The target was a GyrI-like small molecule binding domain-containing protein from Paenibacillaceae.

Target sequence: MNKKLKTSIVLYGTIKAQEQKCWEWYQYSLRLSEMMGYPFNHIGIIGDSFKSGKVTTISRTEKKLKQSLQNSEEIEGITLYSLPQEFSQAIFDFNTFMCMDKGLGSDNHIIIFTVPSESYERVKVDQYIQDMMNYMNCISGEIFEMSVLESPFFYASKLNNPSDYKSLRIIKKIEF

Starting minibinder sequence: MREEREKEFIRLASRLGVLPRFAGALFEIAKERFPDGSAESIVKDFARNAEEYHEALERYEAKV

Structure prediction before any mutation:
């Protein structure tokens, strides 16, 4: 009832292997979050040099990410958050969220971008999708809405049936 | 003894968009519901029972 809603754009396919593409995606994502008015401030990485997956500030982690990519180390996933500074009422109540992930529960790789639903009209959706094709060989996607009580990435990973997500509303399916 | 399940859960929590401040509490709630569950099983249980987890979290936070 008073639950905040979030809108997500998820793309499925194969993330391009070149480390330069991963770094460019990261920089693009930072610029996108600034344009949305919710700059990313935290990052979680899983990979060869990032075993814990602990979420940390971007300023502390960015140099190590660049070095890991320059050394051609494996990166399984990168998650970017704009976290509220003061208070959160729900487990998934971030301001914005961006994730690229190669391995959790899906046959395909995933790029997902989530914004507050009231901010979704500011997203240039066709341009966003076109830009992501520089970083992923896309085969399908969806645009969907959920409350802050549910994880967009849980749904996107397809570990559970869609009916398990009580607040899910599918807005559009994307074909390539 | 170190809990490998907790470490794996923390890794999944970052992928899943769990706000970091809730990750520990959420794991403790999951242990009550599913004492021997893997991290993946906990994720599935949470998806099916999100309201119950949020209610439990409110009670957990009220004890602080």
């Amino acid at each position: 009832m008073n639950k905040k809603l979030k809108t997500s754009i998820v793309l499925y396919g194969t993330i391009k292997a070149q480390e330069q593409k991963c770094w460019e995606w990261y920089q693009y994502s930072l610029r996108l979050s600034e344009m949305m008015g919710y700059p990313f401030n935290h990052i979680g990485i899983i990979g060869d040099s990032f075993k814990s997956g602990k979420v940390t500030t971007i300023s502390r982690t960015e140099k190590k990410l660049k070095q890991s990519l320059q050394n051609s180390e494996e990166i399984e996933g990168i998650t970017l958050y704009s976290l509220p500074q003061e208070f959160s009422q729900a487990i998934f109540d971030f301001n914005t969220f961006m994730c690229m992930d190669k391995g959790l529960g899906s046959d395909n790789h995933i790029i997902i971008f989530t914004v507050p639903s009231e901010s979704y009209e500011r997203v240039k959706v066709d341009q966003y999708i076109q830009d992501m094709m520089n970083y992923m060989n896309c085969i399908s996607g969806e645009i969907f809405e959920m409350s802050v009580l549910e994880s967009p990435f849980f749904y996107a990973s397809k570990l559970n049936n869609p009916s398990d997500y009580k607040s899910l509303r599918i807005i559009k399916k994307i074909e390539f | 003894m170190r809990e490998e399940r907790e470490k794996e859960f923390i890794r999944l929590a970052s992928r899943l968009g769990v706000l970091p401040r809730f990750a520990g509490a959420l794991f403790e709630i999951a242990k009550e519901r599913f004492p021997d569950g893997s991290a993946e099983s906990i994720v599935k249980d949470f998806a099916r029972n999100a309201e119950e987890y949020h209610e439990a979290l409110e009670r957990y936070e009220a004890k602080v």

Nothing here was measured in the laboratory; all structures and effects on binding were computed predictions.

The first mutant changed the binder's V to F at position 18, A to E at position 47 and H to K at position 54. V18 had rested against target I91 and F92, and A47 against target Y165. H54 had touched target A90, I91 and L149 while hydrogen bonding to the I91 backbone. The mutant ranked worse than the starting design, which remained the current lead. It could not be placed reliably on the target, so its contacts offered no explanation.

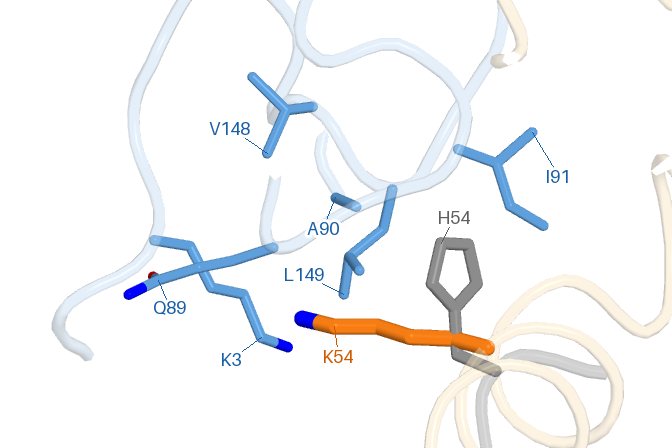
H to K at position 54, overlaid on the earlier design's pose, with the old side chain gray, the new one orange and target residues, including A90, I91 and L149, blue. Only one of the repeated predictions is pictured each time, with dashes for its possible hydrogen bonds; the text counts only contacts that most of the models share.

Next came L to F at position 26 and K to E at position 44. In the binder's second helix, L26 had touched target I91; in its third, K44 had contacted target N160 and hydrogen bonded to it through its own backbone. The pair was predicted to weaken binding and was dropped. No dependable model of the complex emerged, leaving the cause open.

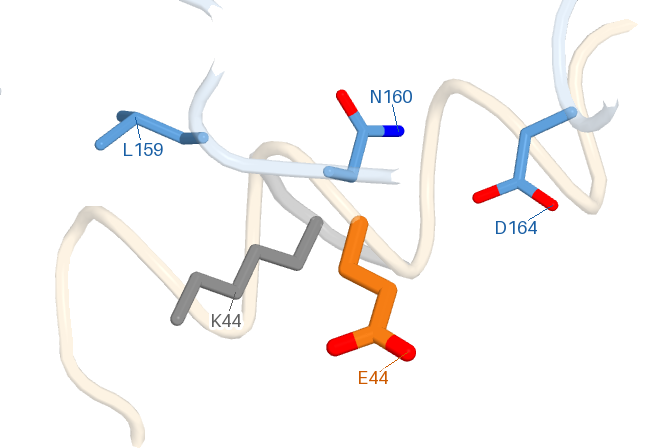
K to E at position 44, shown with target L159, N160 and D164.

Another mutant combined L to G at position 16 with L to R at position 19. L16, ending the binder's first helix, had touched target F154 and made a backbone hydrogen bond to target S151. L19, in the following loop, had lain against target L83, D93 and F94 and bonded backbone to backbone with target I91. Predicted affinity rose, and this became the current lead. Both backbone bonds survived. R19 kept the L83 contact and added a hydrogen bond to the backbone of target P84, while binder V43 reached target L159. Arginine's long stem and polar tip may have suited this partly polar patch, although its effect could not be separated from the glycine's.

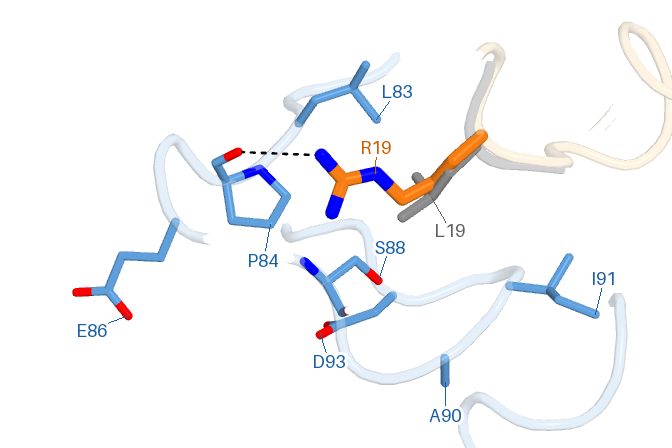
L to R at position 19, shown with target L83, P84, I91 and D93.

The edits F to V at position 22, A to S at position 47 and H to V at position 54 followed. In the current lead, F22 touched target S88 and I91, A47 touched target N160 and Y165, and H54 held its bond to target I91. The combination was predicted to be deleterious and was discarded. V22 met target F87 and S47 hydrogen bonded to N160, but V54 only grazed the target, and binder L57 lost contact with I91. Losing the histidine's packing and hydrogen bond plausibly outweighed the gains.

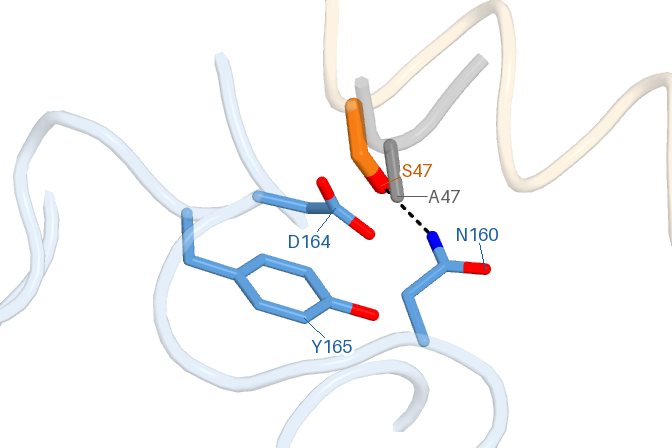
A to S at position 47, shown with target N160, D164 and Y165.

The next mutant carried L to I at position 12, A to F at position 13 and V to N at position 43. L12 had contacted target L104, A13 had brushed target F154, and V43 had leaned on target F154 and L159. It ranked worse and was set aside. All three new side chains touched F154, and N43 hydrogen bonded to target N160, but binder K44 lost its hold on N160. The new bond may simply have displaced an existing one while putting a polar group beside a hydrophobic surface.

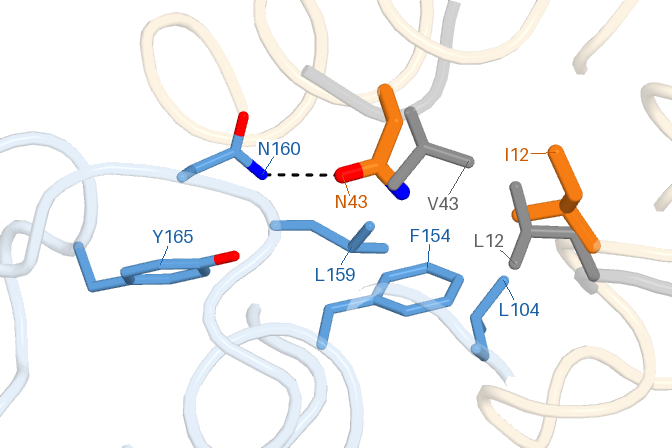
V to N at position 43 and L to I at position 12, shown with target L104, F154, L159 and N160.

R to S at position 15, G to I at position 17 and K to I at position 44 were tried together. R15 had formed salt bridges with target E76 and D101 and lain against target L104 and F153. G17 had skimmed target I91, F92, F94 and F97, and K44 had engaged target N160. Predicted affinity fell sharply, so the current lead stood. The mutant's placement was uncertain, but serine could not have supplied the salt bridges, and isoleucine may have crowded the loop at position 17.

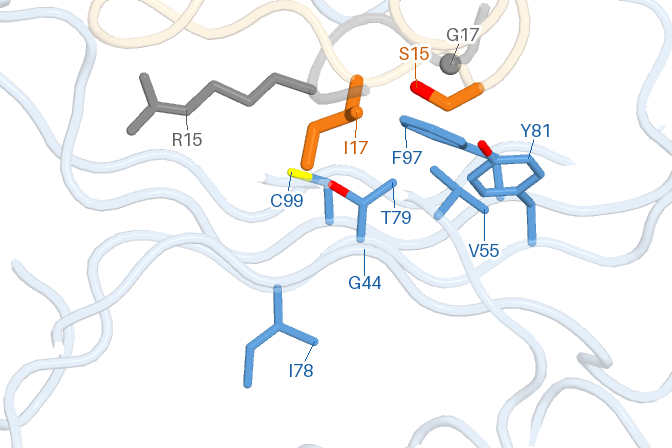
R to S at position 15 and G to I at position 17, overlaid on the earlier design's pose, with target T79, Y81, F97 and C99.

A single edit, R to K at position 48, altered a third-helix residue that touched target D164. It was predicted to be neutral and was not kept. Lysine made the same contact, suggesting that either long, positive side chain could serve beside this acidic residue.

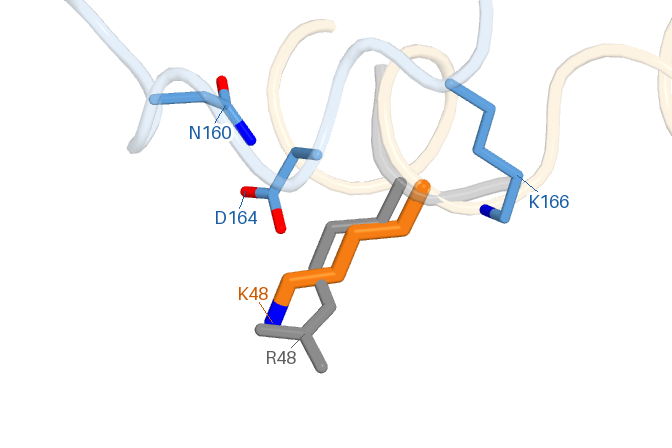
R to K at position 48, shown with target N160, D164 and K166.

The following mutant joined L to V at position 12, R to P at position 15 and F to Y at position 46. L12 had touched target L104, R15 had paired with target E76 and D101, and F46 had sat against target F92 and F154. These edits were predicted to destabilize the complex severely and were rejected. No trustworthy arrangement was found. Proline was a reasonable suspect, since it removed the charge and tends to disrupt helices, but it was not tested alone.

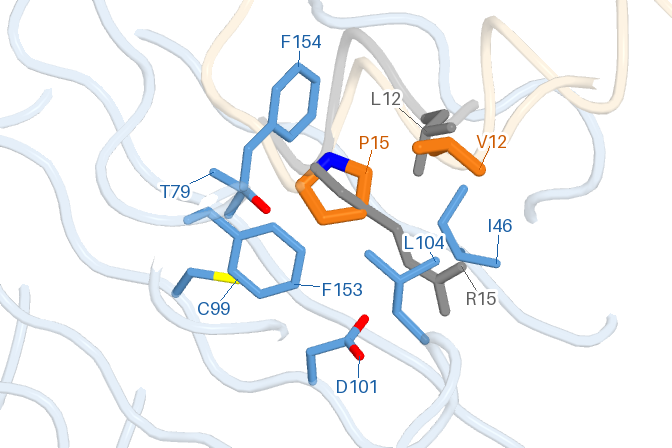
R to P at position 15 and L to V at position 12, shown with target D101, L104 and F153.

Then came G to L at position 16, R to P at position 19 and H to K at position 54. G16 had hydrogen bonded to target S151, R19 to the backbones of target P84 and I91, and H54 also to the I91 backbone. This mutant ranked far worse and was abandoned. Its contacts could not be modelled with confidence, though proline, lacking both a backbone amide hydrogen and a polar side chain, was unlikely to reproduce the arginine's bonds.

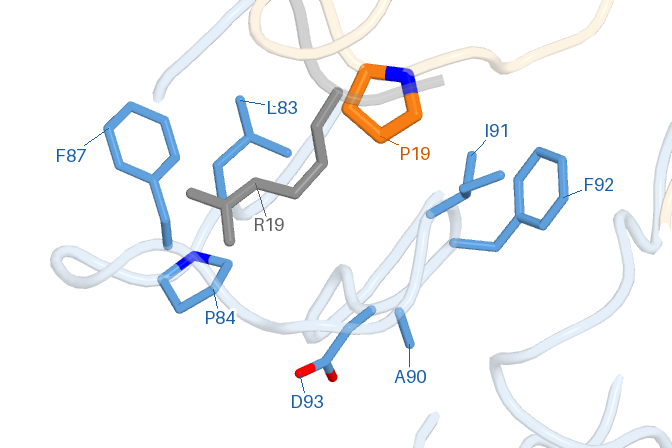
R to P at position 19, shown with target L83, P84, I91 and D93.

S to M at position 14 was tested alone. This serine in the binder's first helix had hydrogen bonded to the backbone of target G53. The edit was predicted to strengthen binding, and the mutant became the current lead. Methionine gave up that bond but spread across target G44, I45, I46, V55 and T79, with a backbone hydrogen bond to target Y81. Its flexible, nonpolar side chain probably filled a largely hydrophobic space that serine was too short to occupy.

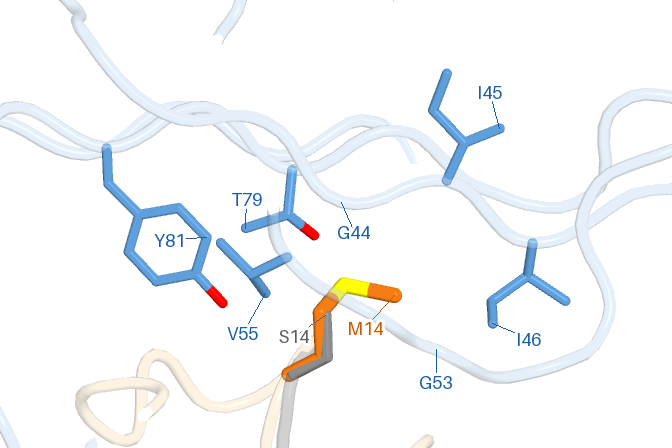
S to M at position 14, shown with target G44, I45, I46, V55, T79 and Y81.

On that background came R to E at position 21, F to I at position 46 and A to V at position 50. R21 had touched target F87, F46 had contacted target I91, F92 and F154, and A50 had only just reached target L149. The set was predicted to be beneficial and was carried forward. V50 now sat against L149, and binder E40 met target L159. However, E21 had no lasting contact, I46 merely brushed F92, and binder M14 and L57 lost target I45 and I91, respectively. Valine's added bulk may have helped, but the contacts did not clearly explain the gain.

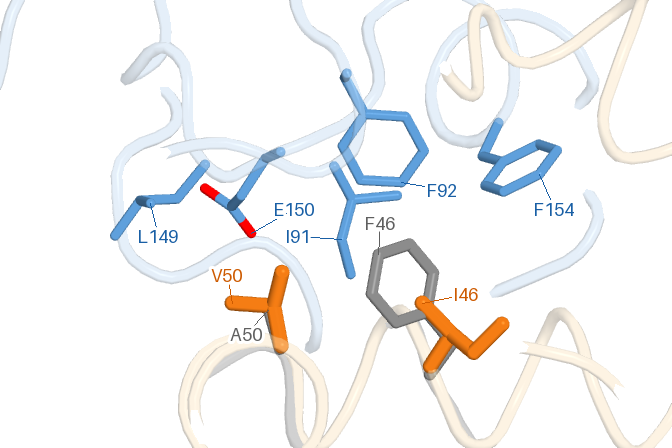
F to I at position 46 and A to V at position 50, shown with target F92, L149 and F154.

The next edits were I to R at position 10, E to L at position 40 and E to L at position 61. I10 had grazed target S52 and G53, E40 had touched target L159, and E61 had lacked a steady partner. The mutant ranked better and took over as the current lead. R10 and L40 made only glancing contacts, whereas L61 settled against target F87. Binder R11, A47 and V50 also gained contacts with target G53, F154 and E150, respectively. Covering the aromatic F87 with leucine was one plausible contribution among these.

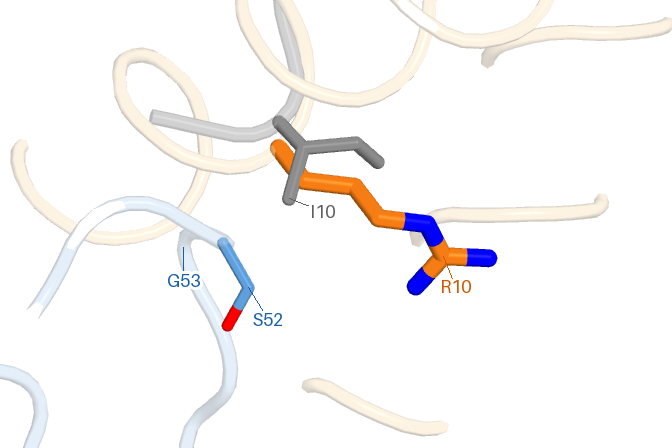
I to R at position 10, shown with target S52 and G53.

R to P at position 19 and H to K at position 54 were then combined with Y to F at position 53. R19 by now had a salt bridge with target D93 besides its bonds to target P84 and I91. Y53 had lightly touched I91, and H54 had bonded to its backbone. Predicted affinity fell, and the edits were dropped. P19 touched target F87 and D93, K54 touched target I91 and L149, and F53 stayed peripheral. The polar bonds from positions 19 and 54 were gone, as was binder V18's contact with I91, which likely accounted for some of the loss.

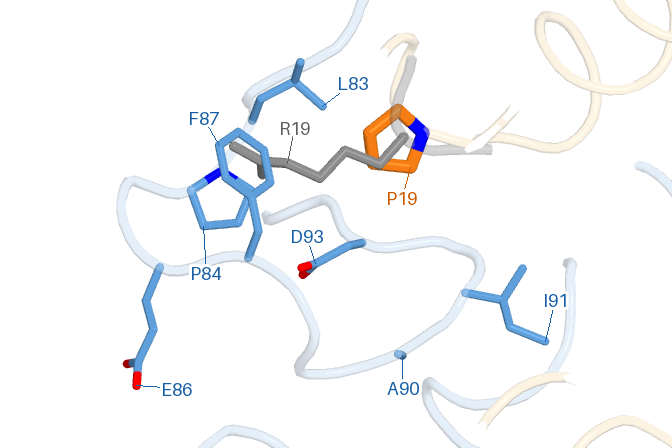
R to P at position 19, shown with target P84, F87, I91 and D93.

Another mutant carried R to M at position 11, L to F at position 26 and H to W at position 54. R11 had contacted target I46 and G53 and hydrogen bonded to the backbone of target K51, while L26 and H54 had both engaged target I91. It was predicted to weaken binding greatly and was not retained. M11 still touched I46, and F26 and W54 still touched I91, but the hydrogen bonds from positions 11 and 54 vanished. Binder V18 and F22 also lost contacts along the target loop around I91. Nonpolar bulk apparently could not replace well-placed hydrogen bonds.

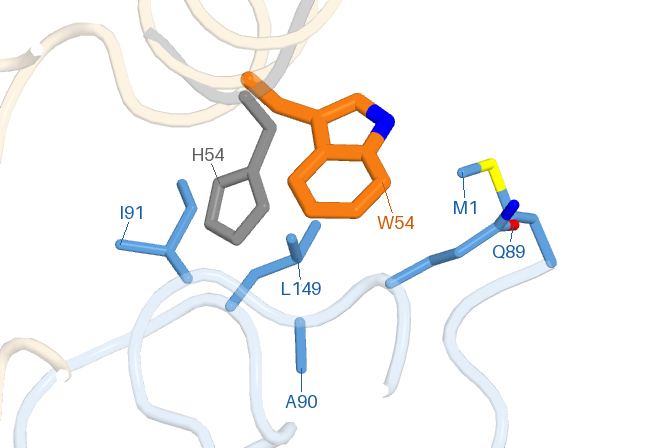
H to W at position 54, shown with target Q89, A90, I91 and L149.

R to K at position 48 recurred, this time with R48 forming a salt bridge to target D164. The mutant ranked about level with the current lead, which was kept. Lysine touched D164 without the bridge, hinting that this pairing added little.

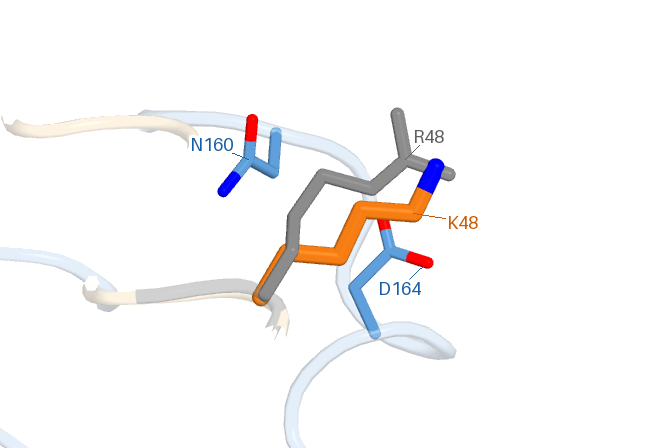
R to K at position 48, shown with target N160 and D164.

F to H at position 22 replaced a ring that lay along target F87, S88, Q89 and A90. Predicted affinity was essentially unchanged, and phenylalanine stayed. Histidine touched S88 and Q89 and hydrogen bonded to the backbones of S88 and A90, so new polar bonds may have offset lost packing.

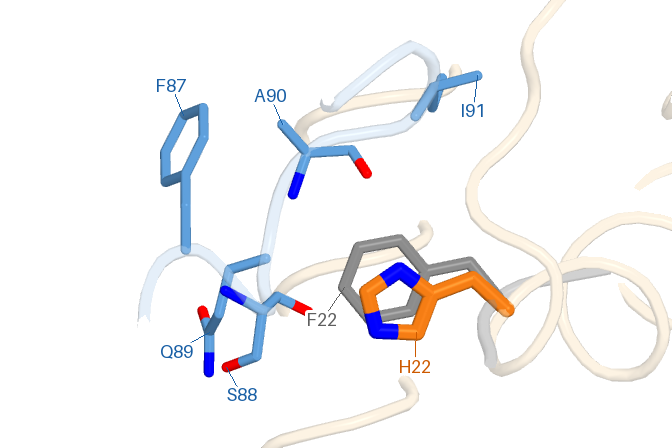
F to H at position 22, shown with target F87, S88, Q89 and A90.

F to L at position 22 replaced the same ring beside target residues 87 to 90. The edit was predicted to be neutral and was not adopted. Leucine kept the contacts with F87 and Q89, and binder L61 also reached Q89. An aromatic ring therefore seemed dispensable here.

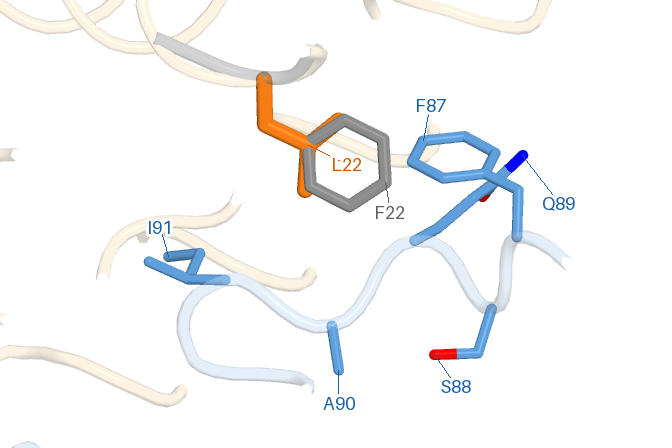
F to L at position 22, shown with target F87, S88, Q89 and A90.

L to I at position 61 changed the fourth-helix residue resting on target F87. The mutant ranked about the same, leaving the current lead in place. Isoleucine lost F87 and only brushed target Q89, which cautioned against crediting the earlier gain to the F87 contact alone.

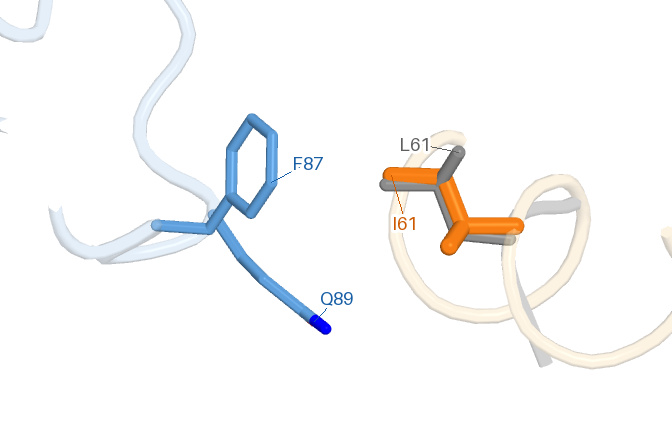
L to I at position 61, shown with target F87 and Q89.

The best design overall ranked far better than the start and had a confidently modelled interface. It carried the new residues R10, M14, G16, R19, E21, L40, I46, V50 and L61.

Final sequence: MREEREKEFRRLAMRGGVRPEFAGALFEIAKERFPDGSALSIVKDIARNVEEYHEALERYLAKV

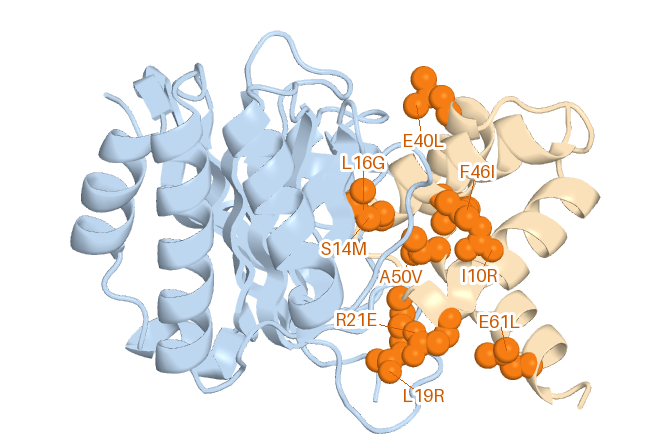
The whole final complex, with the target pale blue, the binder pale orange and side chains that differ from the start as orange spheres.

Against this target, the predictions favored a binder that combined hydrophobic packing with hydrogen bonds to the backbone of the target's loops. The clearest preference, isolated by a single edit, was for methionine over serine at binder position 14, against target I46, V55 and Y81. Evidence from combined edits favored arginine at 15 for target E76 and D101, arginine at 19 for target P84 and D93, arginine at 11 for the target K51 backbone, and histidine at 54 for the target I91 backbone. Nonpolar binder residues supported these, with V18 and L26 on target I91 and V43 and A47 on target F154, while binder G16 and K44 used their backbones to bond to target S151 and N160.

There was latitude at binder position 22 (F, H or L), position 48 (R or K) and position 61 (L or I). The predictions disfavored combinations that put proline at 15 or 19, removed the charge at 15, or replaced H54 or K44, so those were the edits to avoid.